# Tuning a minibinder along a methyltransferase strand

The surface this binder covered was built around a largely hydrophobic β-strand, with helices on either side and a charged loop at one end. It belongs to a 16S rRNA (cytosine(1402)-N(4))-methyltransferase from Chlamydiia. The binder, 82 residues long, laid its own strand alongside the target's and its first helix across the neighboring side chains. All structures and binding effects here were computed, not measured.

Target: MKHIPVMLSESLEIFKGQNLKTFFDGTLGAAGFAKALLEDHPEIETYVGCDRDEKALALARENLKGFEGKVTFVHANFSDLKEELKMRGIEKIDGFFLTWEYHRCS

Starting binder: RPRLTIEGLMEMLAAWEEFERKLAALPPPPERVEIGFAVRGDDPGDEPSPADMERHRREFRRALDRALRRARRAAREAERRQ

A model of the two together, with the target as the first chain:
Amino acid sequence: MKHIPVMLSESLEIFKGQNLKTFFDGTLGAAGFAKALLEDHPEIETYVGCDRDEKALALARENLKGFEGKVTFVHANFSDLKEELKMRGIEKIDGFFLTWEYHRCS
Amino acid sequence: RPRLTIEGLMEMLAAWEEFERKLAALPPPPERVEIGFAVRGDDPGDEPSPADMERHRREFRRALDRALRRARRAAREAERRQ
């Protein structure tokens, strides 16, 4: 499929040269994007990684070893997210990342 | 540094969820499809103006609409080939 692809390199490119202190990832998955962004941006102080799937979050925690002091893992749907962010004192973000892949409708 | 408010984020996430529902209603494509968005704060100013936030929301909504139109076209083309 090539109509609406999300390329990791294209997504990383949009943030190149930006000062990212707080970042939101609404589809953390196995944290492939998160790891690459955290490596490119040592200035990140808070990375909020959200996923509905506990198994994905477990894999992400493993893949993001070395970044634990920066990453907040959130197992929540978006309806509860606002309160989670408020409780953590997060009022503004510098960017966000969202993906959707076709697999569950099958 | 221009930043996105949590209120603005929540509005964009609501639009994203609507988009996901519309995609899920399409016939499954013959190949795996991945759709995503990377969005950053825009302007070097410290506070986004209400106009800046509204522009971000409109641009994000338009991008979702374009992606949906492409997905619908691809689904129709896949059906014709079957």

## The first helix and the paired strands

The first variant combined L9A, L23Y, E31R and A67I. The binder's helical Leu9 had nestled against target Phe24, Ile93 and Phe96, and Leu23 against Trp100; the other two lacked steady partners. Affinity was estimated to be lower than the starting design's. Tyr23 added target Tyr102, but Ala9 only grazed Ile93, so lost hydrophobic contact was a plausible cause.

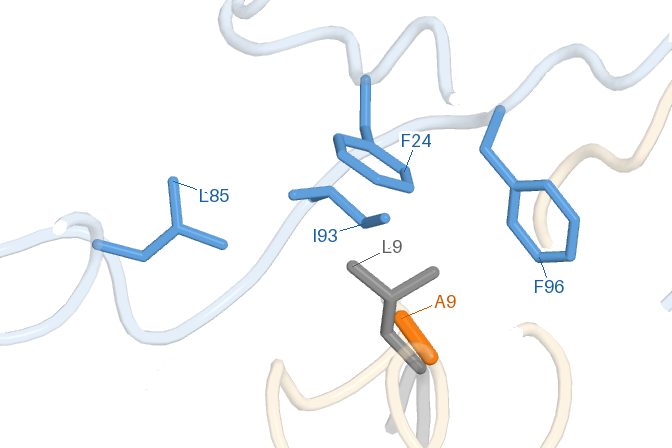
L9A near target Phe24, Ile93 and Phe96, with the old side chain gray, the new one orange and target residues blue. Each close-up shows one of several predicted models, with close polar atoms joined by dashes; the text follows the consensus of the predictions, so the two can differ.

R40E replaced a loop arginine lying against target Ile14, Phe15 and Gln18. It was a predicted improvement for binding and became the running best. Glu40 merely brushed Gln18, which did not explain the gain, though binder Glu7 formed a new salt bridge with target Lys82.

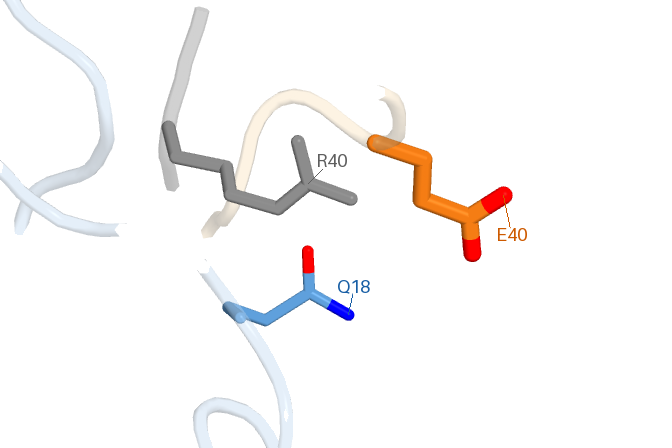
R40E near target Gln18, with the old binder overlaid on the new pose.

Next came L4S, R32D, F37T and P48R. Binder Leu4 and Phe37 had touched target Phe96, Arg32 had paired with Glu101, and Pro48 had met Lys92. The set rendered the binder far less potent in the prediction. The pose shifted and all those contacts disappeared, leaving no single culprit.

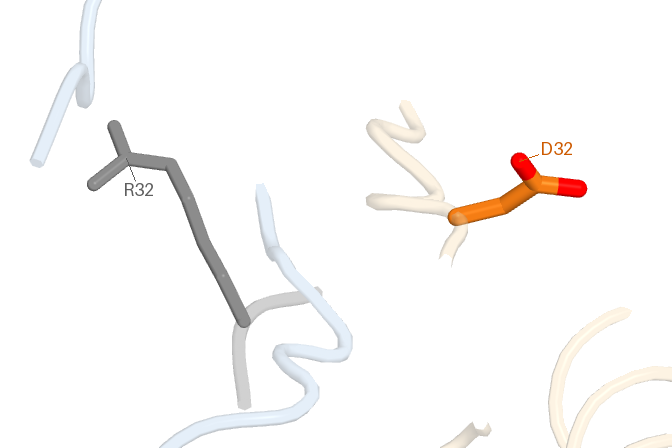
R32D, with the old binder overlaid on the new pose and no target residue close enough to draw.

L9P changed the leucine contacting target Phe24, Ile93 and Phe96. Estimated affinity fell far below the running best's. The binder shifted, and Pro9 met target Glu91 instead. Proline probably both distorted the helix and left the hydrophobic patch unfilled.

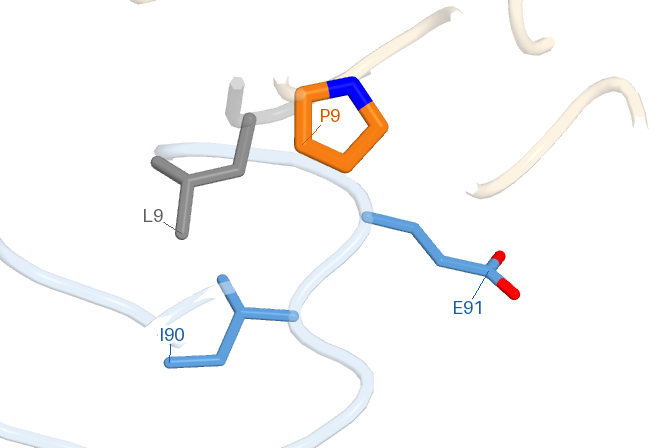
L9P near target Ile90 and Glu91, with the old binder overlaid on the new pose.

E7D, W16Y, A38P and E47D arrived together. Binder Glu7 had paired with target Lys82 and Lys86, Trp16 had covered Leu98 through Trp100, Ala38 had touched Phe15 and Gln18, and Glu47 had paired with Lys92. The combination was a computed improvement, and all four were carried forward. The aspartates kept the Lys82 and Lys92 bridges, Tyr16 retained Leu98, and Pro38 added Ile14. That snugger fit may have helped, but no change could be credited alone.

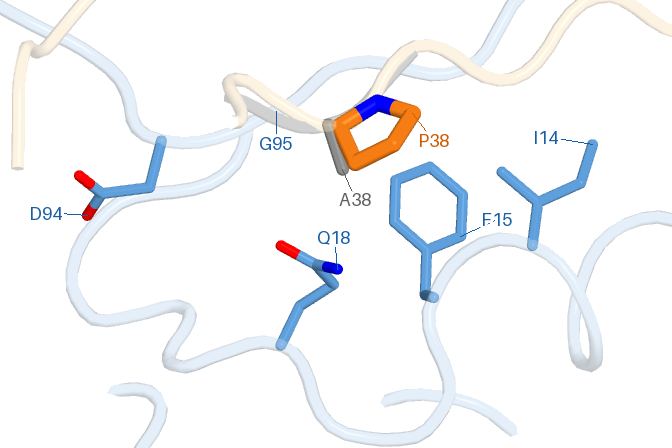
A38P near target Ile14, Phe15 and Gln18.

## Around the target's Gln18 and Phe96

E40R restored arginine where glutamate had skimmed target Gln18. It left the binder about as potent in the model and was not kept. Arg40 only grazed target Ile14 and Gln18, suggesting that charge here mattered little in this background.

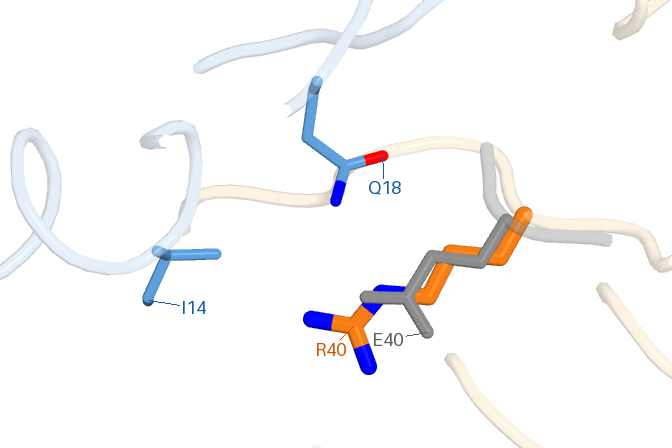
E40R near target Ile14 and Gln18.

Another variant carried L4D, E20R, P38R and R70H. Binder Leu4 had contacted target Ile93 and Phe96, Glu20 Trp100, and Pro38 the Ile14 patch, while Arg70 had paired with Glu10. Its affinity was estimated to be far lower. Arg38 hydrogen-bonded to Gln18 but lost Ile14, and Asp4 abandoned both partners, probably because a charge suited that greasy site poorly.

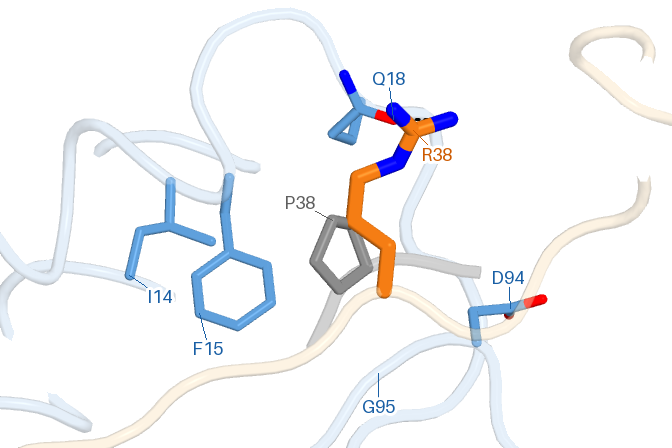
P38R near target Ile14, Phe15 and Gln18.

A15L enlarged a first-helix residue with no steady target contact. The change was predicted to be neutral and was dropped. Leucine found no partner either, so the extra bulk apparently lay outside the interface.

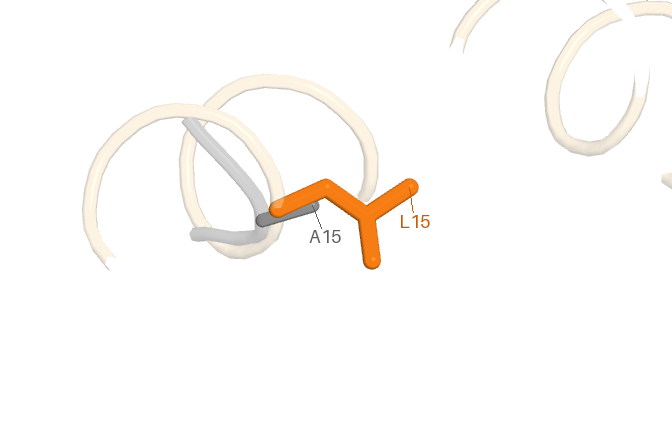
A15L, with no target residue close enough to draw.

L9I, V39K, F60L and R70K followed. Binder Leu9 and Phe60 had both touched target Phe96, Val39 had made a backbone hydrogen bond with Asp94, and Arg70 had paired with Glu10. Together they rendered the binder far less potent by prediction. The complex could not be modelled reliably, so contacts offered no explanation.

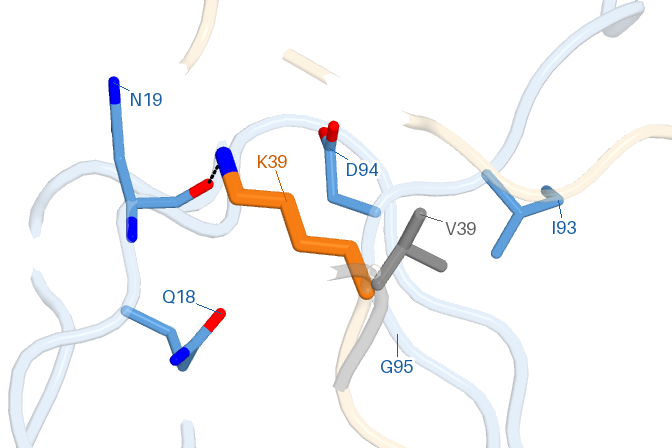
V39K near target Gln18, Asn19 and Asp94.

## Along the strand and its two ends

M10L, R32E, D46T and R70L were tried together. Binder Met10 had touched target Leu81 and Lys82, Arg32 and Arg70 had bridged to Glu101 and Glu10, and Asp46 had no steady partner. Estimated affinity was far below the running best's. Leu10 kept its contacts, but both bridges vanished, and Glu32 sat near Glu101, where like charges probably repelled.

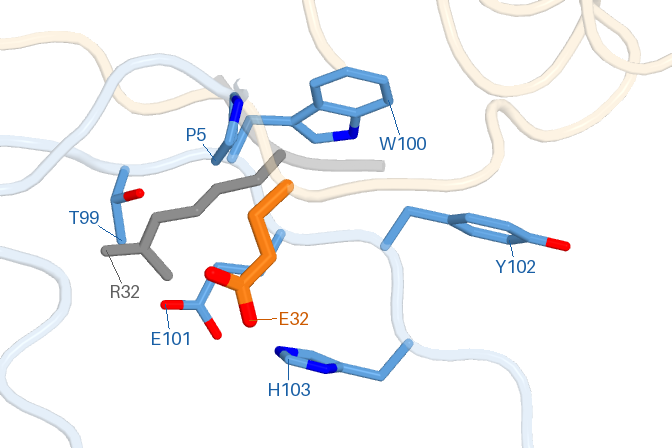
R32E near target Thr99, Trp100 and Glu101.

P38L replaced the strand proline that rested on target Ile14, Phe15 and Gln18. On its own, it was a large predicted setback. Like arginine earlier, leucine lost Ile14, suggesting that proline's compact ring and constrained backbone fitted this spot better than longer side chains.

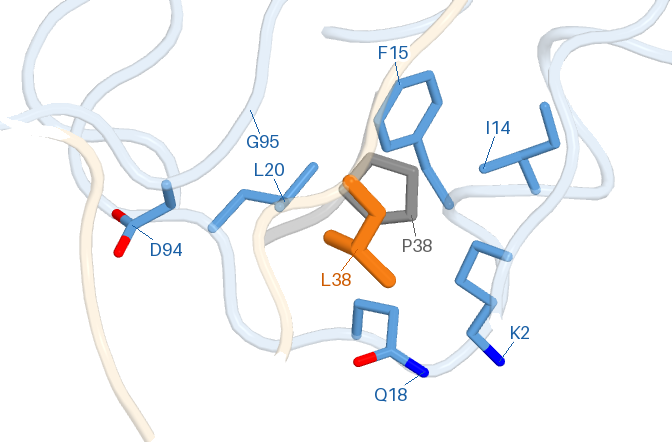
P38L near target Ile14, Phe15 and Gln18.

L23R altered the helical leucine beside target Trp100. It made the binder far less potent in the calculation. Arg23 still reached Trp100, but binder Pro30 lost that ring and Glu31 lost its backbone bond to target Tyr102. The long, charged side chain may have unsettled the adjoining loop.

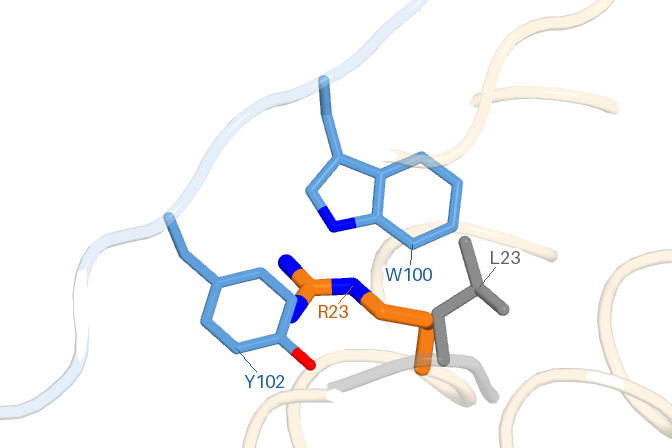
L23R near target Trp100 and Tyr102.

L4E changed the loop leucine touching target Ile93 and Phe96. Affinity was estimated to be far lower. The pose moved, and Glu4 kept only the backbone bond to Ile93. Serine and aspartate had also lost Phe96, pointing to a need for a hydrophobic side chain.

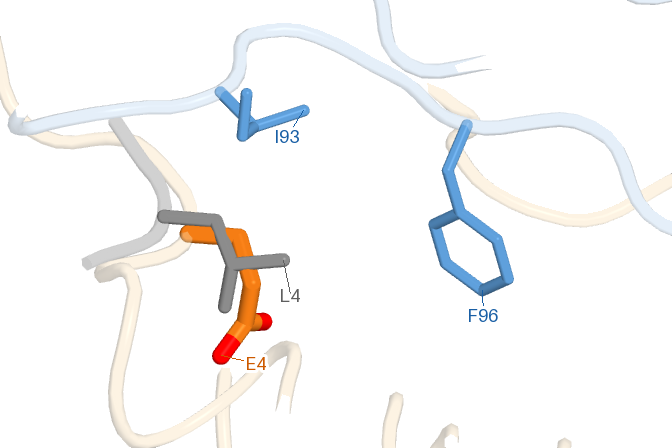
L4E near target Ile93 and Phe96.

## The rim of the interface

R1H replaced the binder's terminal arginine, which had hydrogen-bonded to the backbone of target Asn19. It was neutral for computed binding and was not adopted. His1 made no lasting contact, so that peripheral bond seemed dispensable.

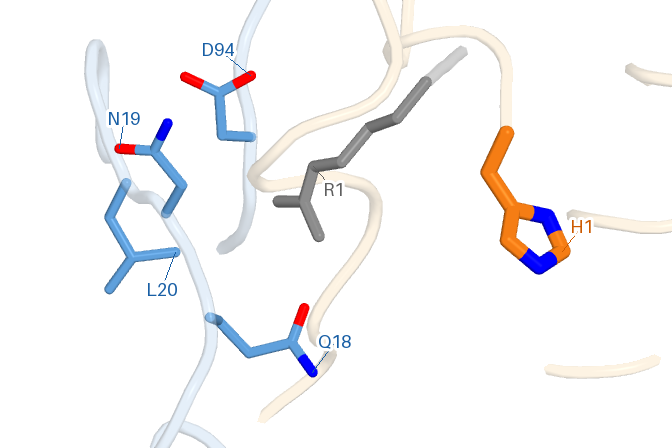
R1H near target Gln18 and Asn19.

D7E, E34D, E40K and F60T came as a set. Binder Asp7 had paired with target Lys82, Glu34 had met Ser11 and Phe97, Glu40 had brushed Gln18, and Phe60 had touched Phe96. They left the binder much less potent in the model. Asp34 kept Ser11 and Lys40 leaned on Gln18, but the contacts with Lys82, Phe97 and Phe96 were lost at these positions, any of which could have mattered.

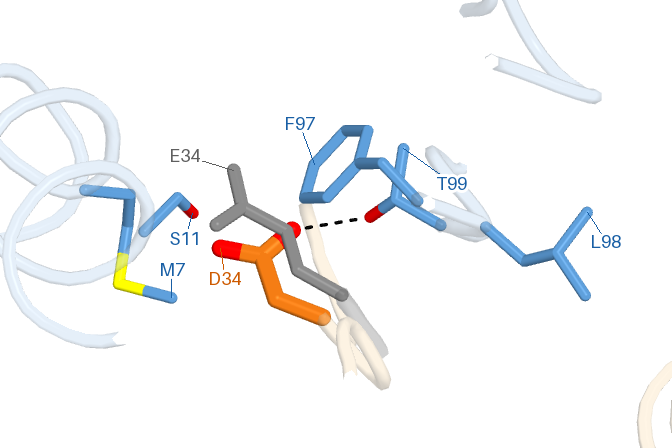
E34D near target Ser11, Phe97 and Thr99.

P30E changed the loop proline lying against target Trp100. Its estimated affinity was lower than the running best's. Glu30 had no steady partner, probably because a flexible, charged chain was a poor substitute for proline beside an aromatic ring.

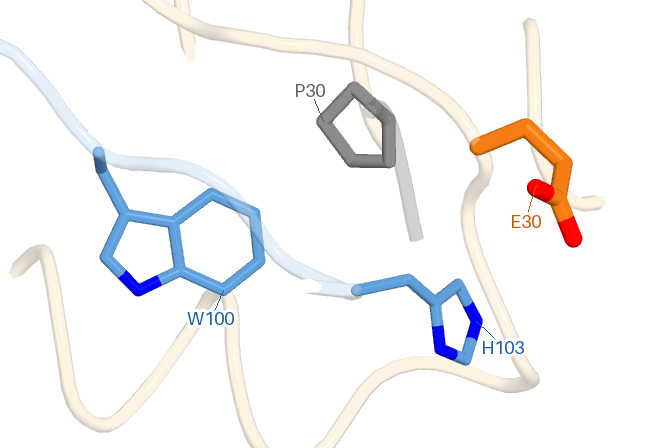
P30E near target Trp100 and His103.

I6N, L23M, P29D and P30Y were combined. Binder Ile6 had sat among target Lys82, Leu85, Ile90 and Glu91, Leu23 and Pro30 against Trp100, and Pro29 against Tyr102. The set was a large predicted setback. Met23 held Trp100, but Asn6 lost Lys82, Asp29 lost Tyr102, and Tyr30 only grazed the aromatics. Thinner nonpolar contact at both ends was a plausible cause.

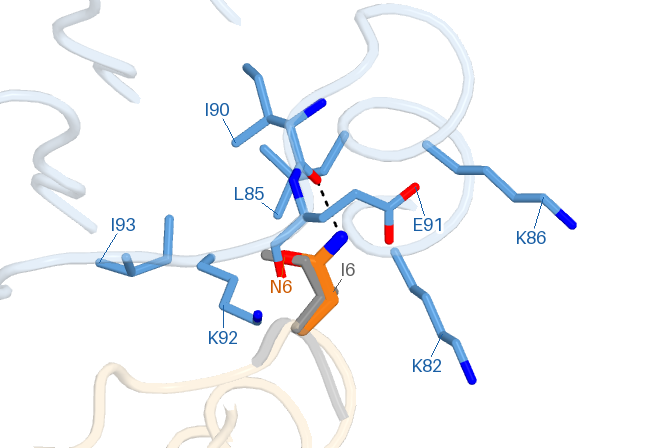
I6N near target Lys82, Leu85, Ile90 and Glu91.

## What this surface asks of a binder

The best design carried E7D, W16Y, A38P, R40E and E47D. Its predicted binding was far better than the start's, with a confidently modelled interface.

Final binder: RPRLTIDGLMEMLAAYEEFERKLAALPPPPERVEIGFPVEGDDPGDDPSPADMERHRREFRRALDRALRRARRAAREAERRQ

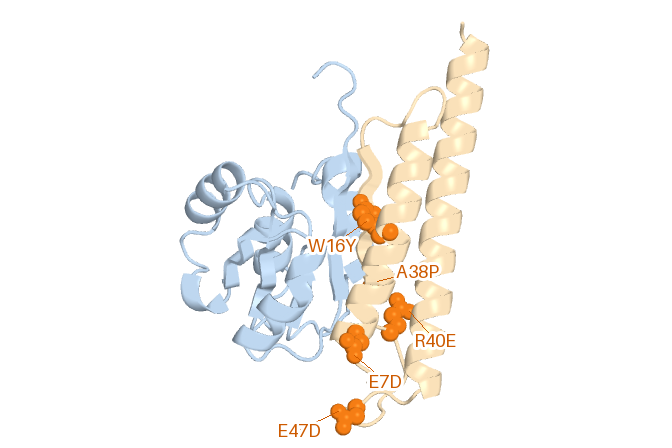
The final complex, with the target pale blue, the binder pale orange and side chains differing from the start as orange spheres.

The predictions favored a binder strand paired with the target's backbone from Asp94 to Tyr102, flanked by hydrophobic side chains. Single changes gave the clearest support to binder Leu4 and Leu9 at target Ile93 and Phe96, Leu23 and Pro30 at Trp100, and Pro38 at Ile14 and Phe15.

Combined changes suggested, less firmly, keeping binder Ile6 near target Leu85, Phe37 and Phe60 against Phe96, Arg32 and Arg70 opposite Glu101 and Glu10, and an acid opposite Lys82. Binder positions 1 and 15 tolerated the substitutions tried, as did position 40 in the final background. The models disfavored charges at the hydrophobic anchors, proline at position 9, longer side chains at position 38, and probably an acid facing target Glu101.